Designing a nanobody against a gamma-butyrobetaine hydroxylase-like domain

The target is the gamma-butyrobetaine hydroxylase-like N-terminal domain-containing protein from Bacillota.

Target sequence: MKKLQINIDKEATRAYRLKYEQQCSCAYCRNYNKTFKMKYPQTSKLLTELGLDTDYPLEIMPFQFDHRSNEKEYLSFYPVKGTLDEHEINLVSEELAIHIFKGSHEKNPCPNPQMEEPYILIGISGIRLPWVLDEDPE

Starting nanobody, numbered sequentially along its chain: EVQLVESGGGQVETGGSLRLSCQASGSLSGLTKMAWFRQRPGKEREFVATIDIADNRTTYGSSVKGRFTISRDNAKSTVYLQMNSLKPEDTAVYYCYAESRVYMSWGQGTQVTVSS

This is the structural model for those sequences.
């Protein structure tokens, strides 16, 4: 019988976020912050329950703009203080793929959060957000 | 679980070419996209190229458009990045990426070094 073993320190996660000045003002980040919570309310609630604020990702990686749907595709990462027994955990929420894995200062697919190990990274893929700015999405 | 193994990195002179390969294995059901990212020294990881599995649509980062080409093997388990007209600015660790609705996977990376 398998048990999912994930231990979250919600208070440490919240405290880390409050010390971190990472709210980027570029067009990609502004569009993300204007649209993510409205399009993905259940995923946003999940992140908040972990102690995160969706407006303060560790990183977003913009992909190309889809001219057919007027949507900008994103990949985002959030750091969580905690431990994970499994190599990784994968979930689906609102058609998003949520990838939960051990953070490592040497092997992260995203910038080092300056968070003491052990910690967890949450990667979210399949994000497609309407482009709502008067700026070039590319 | 999906494993990605990159190969083909190395050192090349400005103006040269390299071809990177990424072989995917494991449970590939539901694969929707494969991509290449890179991390240049002192920089954050950045998007390079992507290929959609359903229709083979390709998309490129602006700094590599016209010089790099992403393609896929007919067997659909390997993607390539053909890198032409290489510049010193292309020096980076290149990472393969694969996603589906139920997984996100990254390779360990392969070093590309472009000398003057």
């Amino acid at each position: 019988m398998k048990k999912l073993q994930i231990n979250i320190d919600k208070e440490a996660t919240r405290a880390y976020r409050l010390k971190y000045e990472q709210q980027c003002s570029c067009a990609y980040c502004r569009n993300y912050n204007k649209t993510f919570k409205m399009k993905y309310p259940q995923t946003s609630k999940l992140l908040t329950e972990l102690g995160l604020d969706t407006d303060y990702p560790l990183e977003i990686m913009p992909f190309q703009f889809d001219h057919r749907s007027n949507e900008k595709e994103y990949l985002s990462f959030y750091p969580v203080k905690g431990t994970l027994d499994e190599h990784e955990i994968n979930l689906v929420s609102e058609e998003l793929a949520i990838h939960i894995f051990k953070g490592s200062h040497e092997k992260n697919p995203c910038p080092n959060p300056q968070m003491e190990e052990p910690y967890i990274l949450i990667g979210i893929s399949g994000i497609r957000l309407p482009w709502v700015l008067d700026e070039d999405p590319e | 679980e999906v494993q990605l193994v990159e190969s083909g990195g190395g050192q090349v002179e400005t103006g040269g070419s390299l071809r990177l390969s990424c072989q995917a294995s494991g449970s590939l059901s539901g694969l929707t996209k494969m991509a290449w990212f890179r991390q240049r020294p002192g920089k954050e990881r950045e998007f390079v190229a992507t290929i959609d599995i359903a229709d083979n649509r390709t998309t490129y980062g602006s700094s590599v458009k016209g010089r790099f080409t992403i393609s896929r093997d007919n067997a659909k388990s390997t993607v390539y990045l053909q890198m032409n007209s290489l510049k010193p600015e292309d020096t980076a660790v290149y990472y393969c990426y694969a996603e589906s609705r139920v997984y996100m996977s990254w390779g360990q990376g392969t070093q590309v070094t472009v000398s003057s």

All structures and effects on binding described here come from a prediction model, and none from a laboratory measurement.

We begin with K33R/E99Y, which ranks lower than the starting design. K33, in the nanobody's CDR1, lies against target F63 and forms a salt bridge with target E73, while E99 in CDR3 sits near that same acid. The mutant keeps the positive charge and removes a possible repulsion, yet the model cannot place it confidently. Either larger side chain could be responsible.

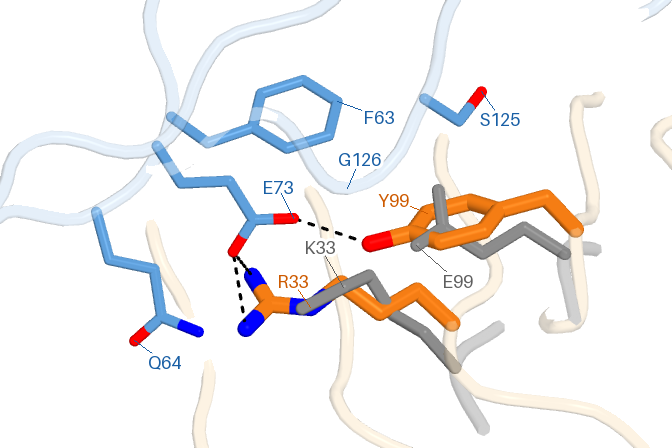
K33R/E99Y near target F63, Q64, E73 and S125, with old side chains in gray, new ones in orange and target residues in blue. Only one of the repeated predictions is pictured each time, with dashes for its possible hydrogen bonds; the text counts only contacts that most of the models share.

R101K, in CDR3, is predicted to be harmless, leaving the ranking about level. The arginine only grazes target V92, E95, L96 and A97, and the lysine still brushes V92 and A97, so there seems little to gain or lose.

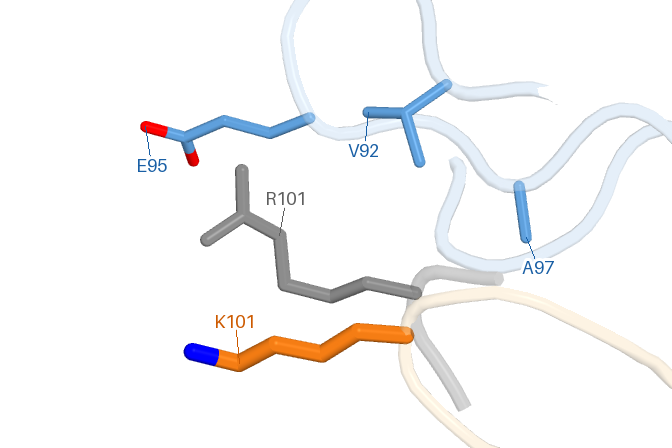
R101K beside target V92, E95 and A97.

With T59N, in CDR2, the ranking is essentially unchanged. Both small polar side chains rest against target Q64, and the starting design remains the running best.

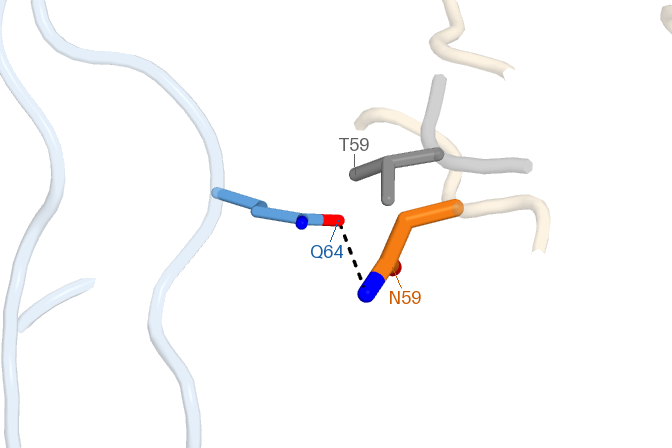
T59N beside target Q64.

S100L, in CDR3, is predicted to boost binding and becomes the running best. Serine lightly touches target A97 and S125, and leucine only A97, so direct contact does not explain the gain. Elsewhere, nanobody Y103 now packs against target H99, and framework E44 is no longer close to the like-charged target E59. Leucine may act indirectly, by changing how the loop sits.

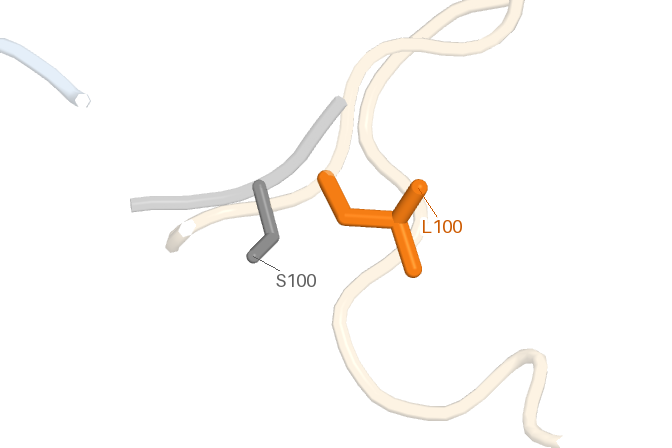
S100L, with no target residue near enough to be drawn.

K33L/T50N ranks far lower than the running best, with no reliable binding pose. Leucine cannot replace the lysine's salt bridge to target E73, while T50 in CDR2 had only skimmed target Q64. The lost charge is a plausible cause, but the pair does not isolate it.

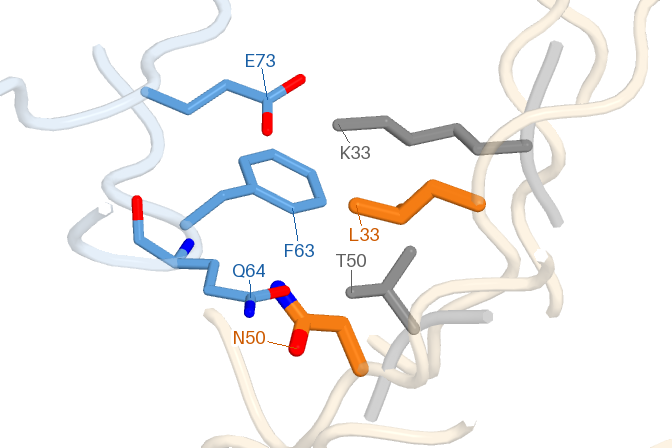
K33L/T50N near target F63, Q64 and E73.

The CDR3 mutant E99Q/V102T is predicted to be harmless, though no better. Glutamine lies against target S125 just as glutamate does in the running best. Threonine settles against target V92, where valine only brushed the surface. These similarly sized replacements are tolerated together, but we do not keep them.

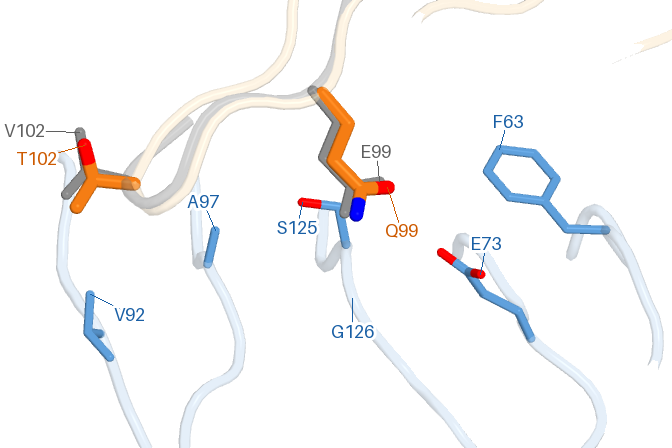
E99Q/V102T near target E73, V92, A97 and S125.

R57Y/T59R, in CDR2, ranks higher and joins S100L in the running best. Nanobody R57 had been close to another positive charge, target R68, and the tyrosine packs against that arginine instead. At 59, threonine simply rested on target Q64, whereas arginine hydrogen bonds to its backbone and forms a salt bridge with target E73. Nanobody F47 and T50 also gain packing on target Q64 and F63, respectively, although K33 now lies near the positive target R128. Both substitutions make chemical sense, and this comparison cannot divide the credit.

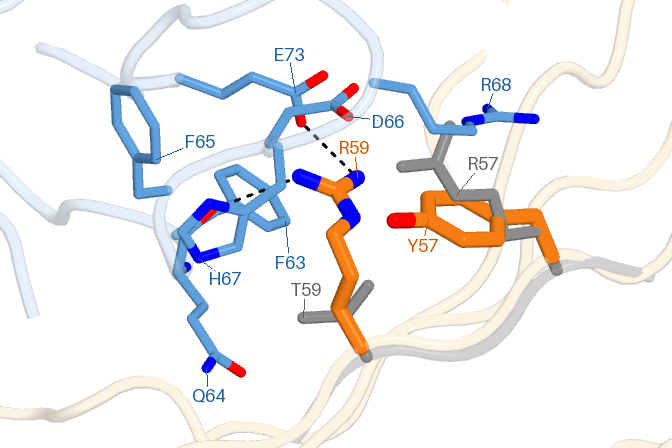
R57Y/T59R along target F63 to R68, with target E73.

D52E/R59T is predicted to diminish binding. In CDR2, D52 had a salt bridge with target R68; the glutamate instead hydrogen bonds to target Q64 and approaches the negative target E73. Threonine at 59 still packs and hydrogen bonds with target Q64 but cannot pair with E73, and nanobody F47 loses its packing on Q64. Either substitution could account for the drop.

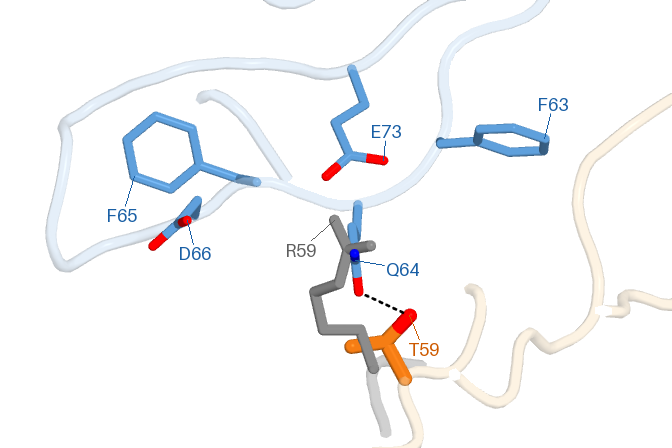
R59T near target Q64, D66 and E73.

R59F/Y103F ranks much lower. Phenylalanine at 59 lies against target Q64 and D66, but offers neither the arginine's hydrogen bond nor its salt bridge. At 103 in CDR3, the ring without its hydroxyl leaves target H99 and only grazes target N90 and A97. Both positions lose polar groups, and either loss may matter.

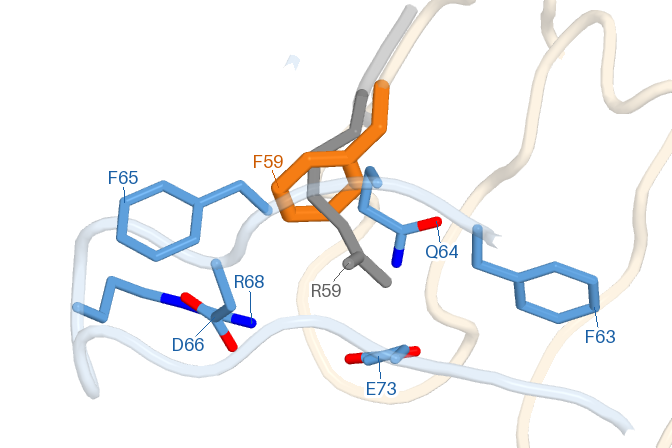
R59F near target Q64, D66 and E73.

R59D on its own is predicted to be harmful. Aspartate still rests on target Q64, but the backbone hydrogen bond and the salt bridge to target E73 are gone. The change spreads through CDR2: D52 and D55 lose their salt bridges to target R68, and Y57 no longer packs on it. This suggests that arginine at 59 both suits the nearby acid and helps seat the loop.

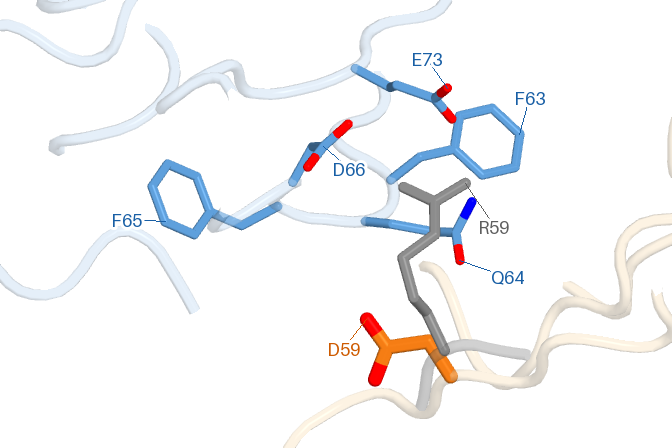
R59D near target Q64, D66 and E73.

For T50F/V102F, the ranking is far lower and the model finds no convincing pose. In the running best, T50 fits against target F63 and V102 against target V92. A large ring may crowd either contact, though we cannot tell which.

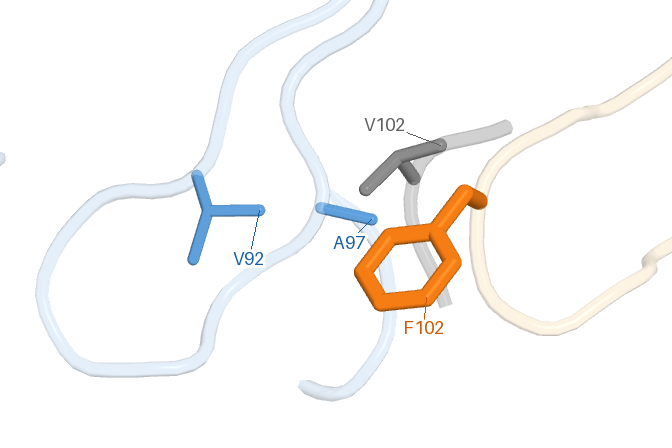
V102F beside target V92 and A97.

D52T/Y103S is predicted to diminish binding greatly. Threonine at 52 gives up the salt bridge to target R68 and hardly reaches target Q64. Serine at 103 loses the tyrosine's packing on target H99. New contacts, including nanobody M104 with target H99 and R59 with target E138, do not compensate. This is another large drop involving Y103, again with a second substitution clouding the cause.

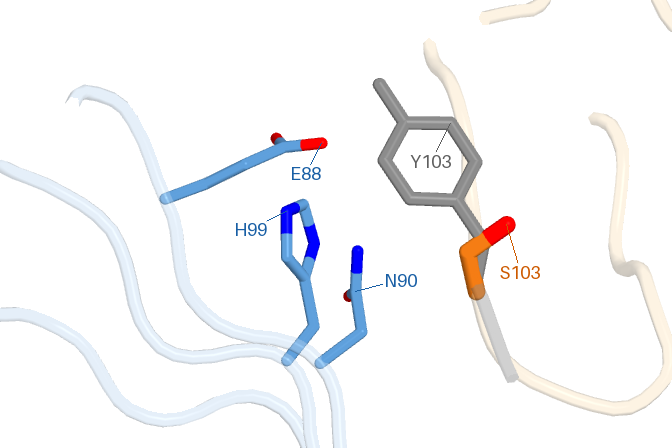
Y103S near target E88, N90 and H99.

Y57T ranks far lower than the running best. Tyrosine packed against target R68, while threonine makes no lasting contact, and nanobody D52 and D55 lose their salt bridges to R68 as well. An aromatic face suits arginine's flat, charged end, and we can infer that the ring helps hold this region together.

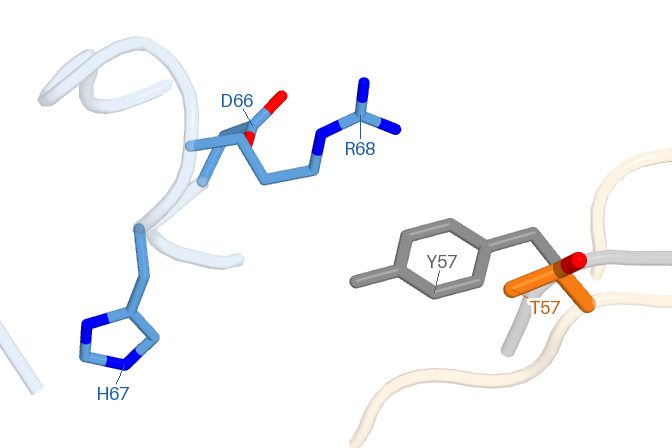
Y57T near target D66, H67 and R68.

D52G/E99D is predicted to be very harmful, and its placement on the target becomes uncertain. Glycine removes the side chain that paired with target R68 and may loosen CDR2. Aspartate shortens the side chain that lay against target S125. Their effects cannot be separated.

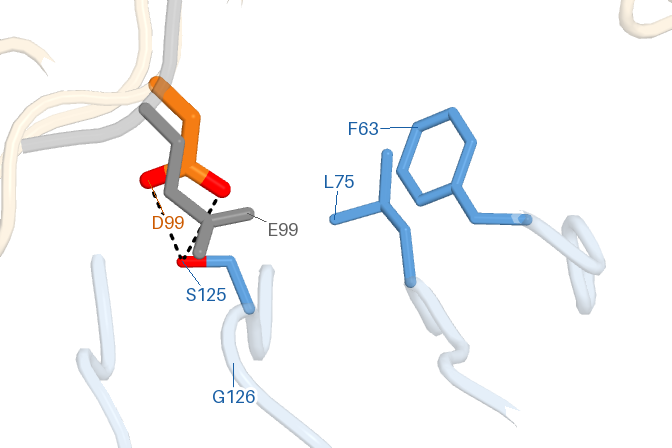
E99D near target F63, L75, S125 and G126.

The single substitution K33N ranks far lower, again without a dependable pose. Lysine supplies a long hydrocarbon stem against target F63 and a charged tip for target E73, and asparagine has neither. Since the arginine mutant also ranked lower, shape may matter along with charge, although that mutant carried a second substitution.

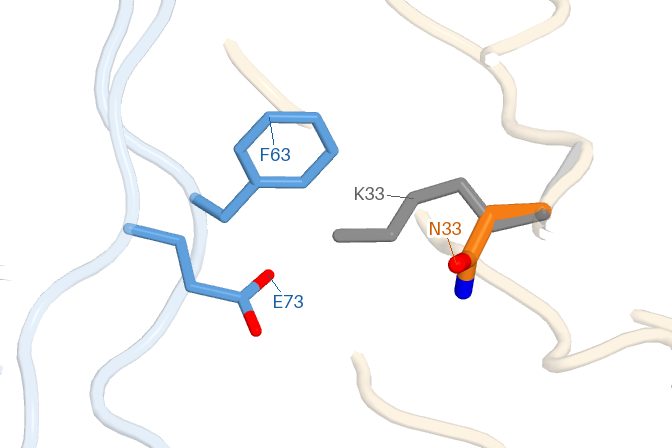
K33N laid onto the earlier design's pose, beside target F63 and E73.

A35F, in CDR1, is predicted to diminish binding sharply, leaving no trustworthy pose. Alanine only just reaches target F63, which nanobody K33, F37, F47 and T50 already surround. A ring here probably fills space that F63 needs, or disturbs those neighbours.

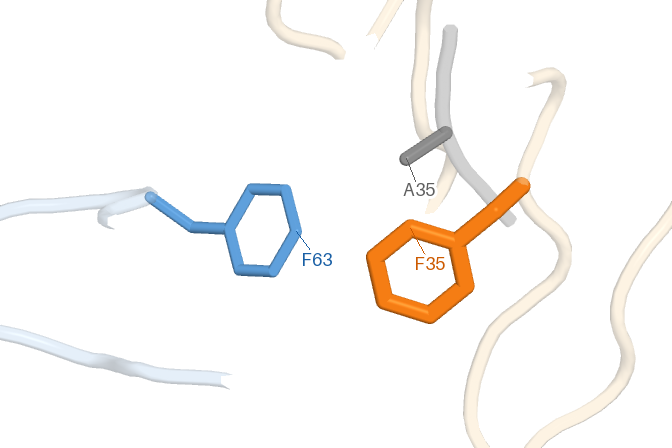
A35F beside target F63.

D52E alone ranks higher and becomes the running best. The contacts do not explain why. Position 52 loses its salt bridge to target R68, and both E52 and nanobody E99 now sit near the negative target E73. Framework R45 loses a backbone hydrogen bond to target P109, and Y97 in CDR3 leaves target F63, although nanobody E1 moves away from the like-charged target E88. The result does suggest that R59T caused the earlier drop with D52E/R59T, and that the salt bridge at 52 is dispensable.

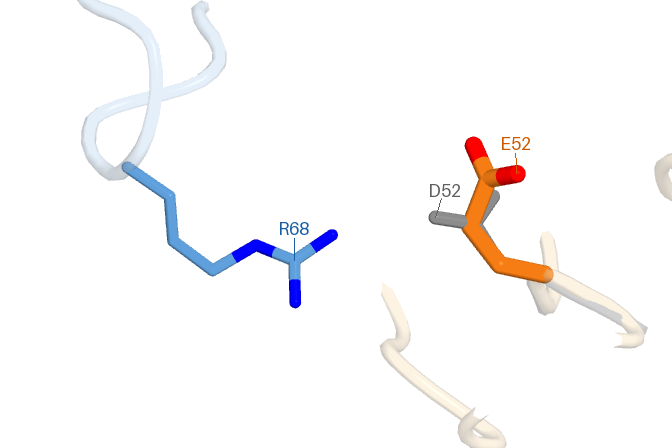
D52E beside target R68.

The best design overall carries D52E/R57Y/T59R/S100L. It ranks far higher than the starting design, and its interface is predicted with confidence.

Final nanobody: EVQLVESGGGQVETGGSLRLSCQASGSLSGLTKMAWFRQRPGKEREFVATIEIADNYTRYGSSVKGRFTISRDNAKSTVYLQMNSLKPEDTAVYYCYAELRVYMSWGQGTQVTVSS

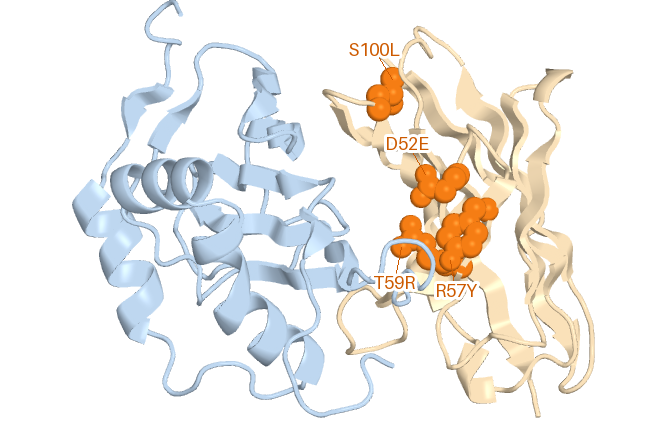
The final complex, with the target in pale blue, the nanobody in pale orange and side chains that differ from the start as orange spheres.

So what does this target want from a binder? The predictions favor a hydrophobic centre. Nanobody F37 and F47 cover target F63, with F37 also on M61, while Y97, M104 and W106 meet target L75, and M104 extends to target F77, H99 and G123 to S125. Framework R45 packs on target P109 and pairs with target E59. These positions were never substituted, so their importance rests on modelled contacts alone.

Around that centre, the predictions favor long, positive side chains facing target E73, with lysine at 33 and arginine at 59. They favor tyrosine at 57 against target R68, which also pairs with nanobody D55. Glutamate at 52 and leucine at 100 are preferred for reasons that remain unclear. Tyrosine at 103, against target H99, looks worth keeping, though it was only changed in pairs. Conservative substitutions at 99, 101 and 102 can be tolerated, but bring no predicted gain.

The predictions argue against a short, neutral side chain at 33, an acid at 59, loss of the ring at 57 and added bulk at 35. Less firmly, they also argue against large rings at 50 and 102, where small side chains already fit the target.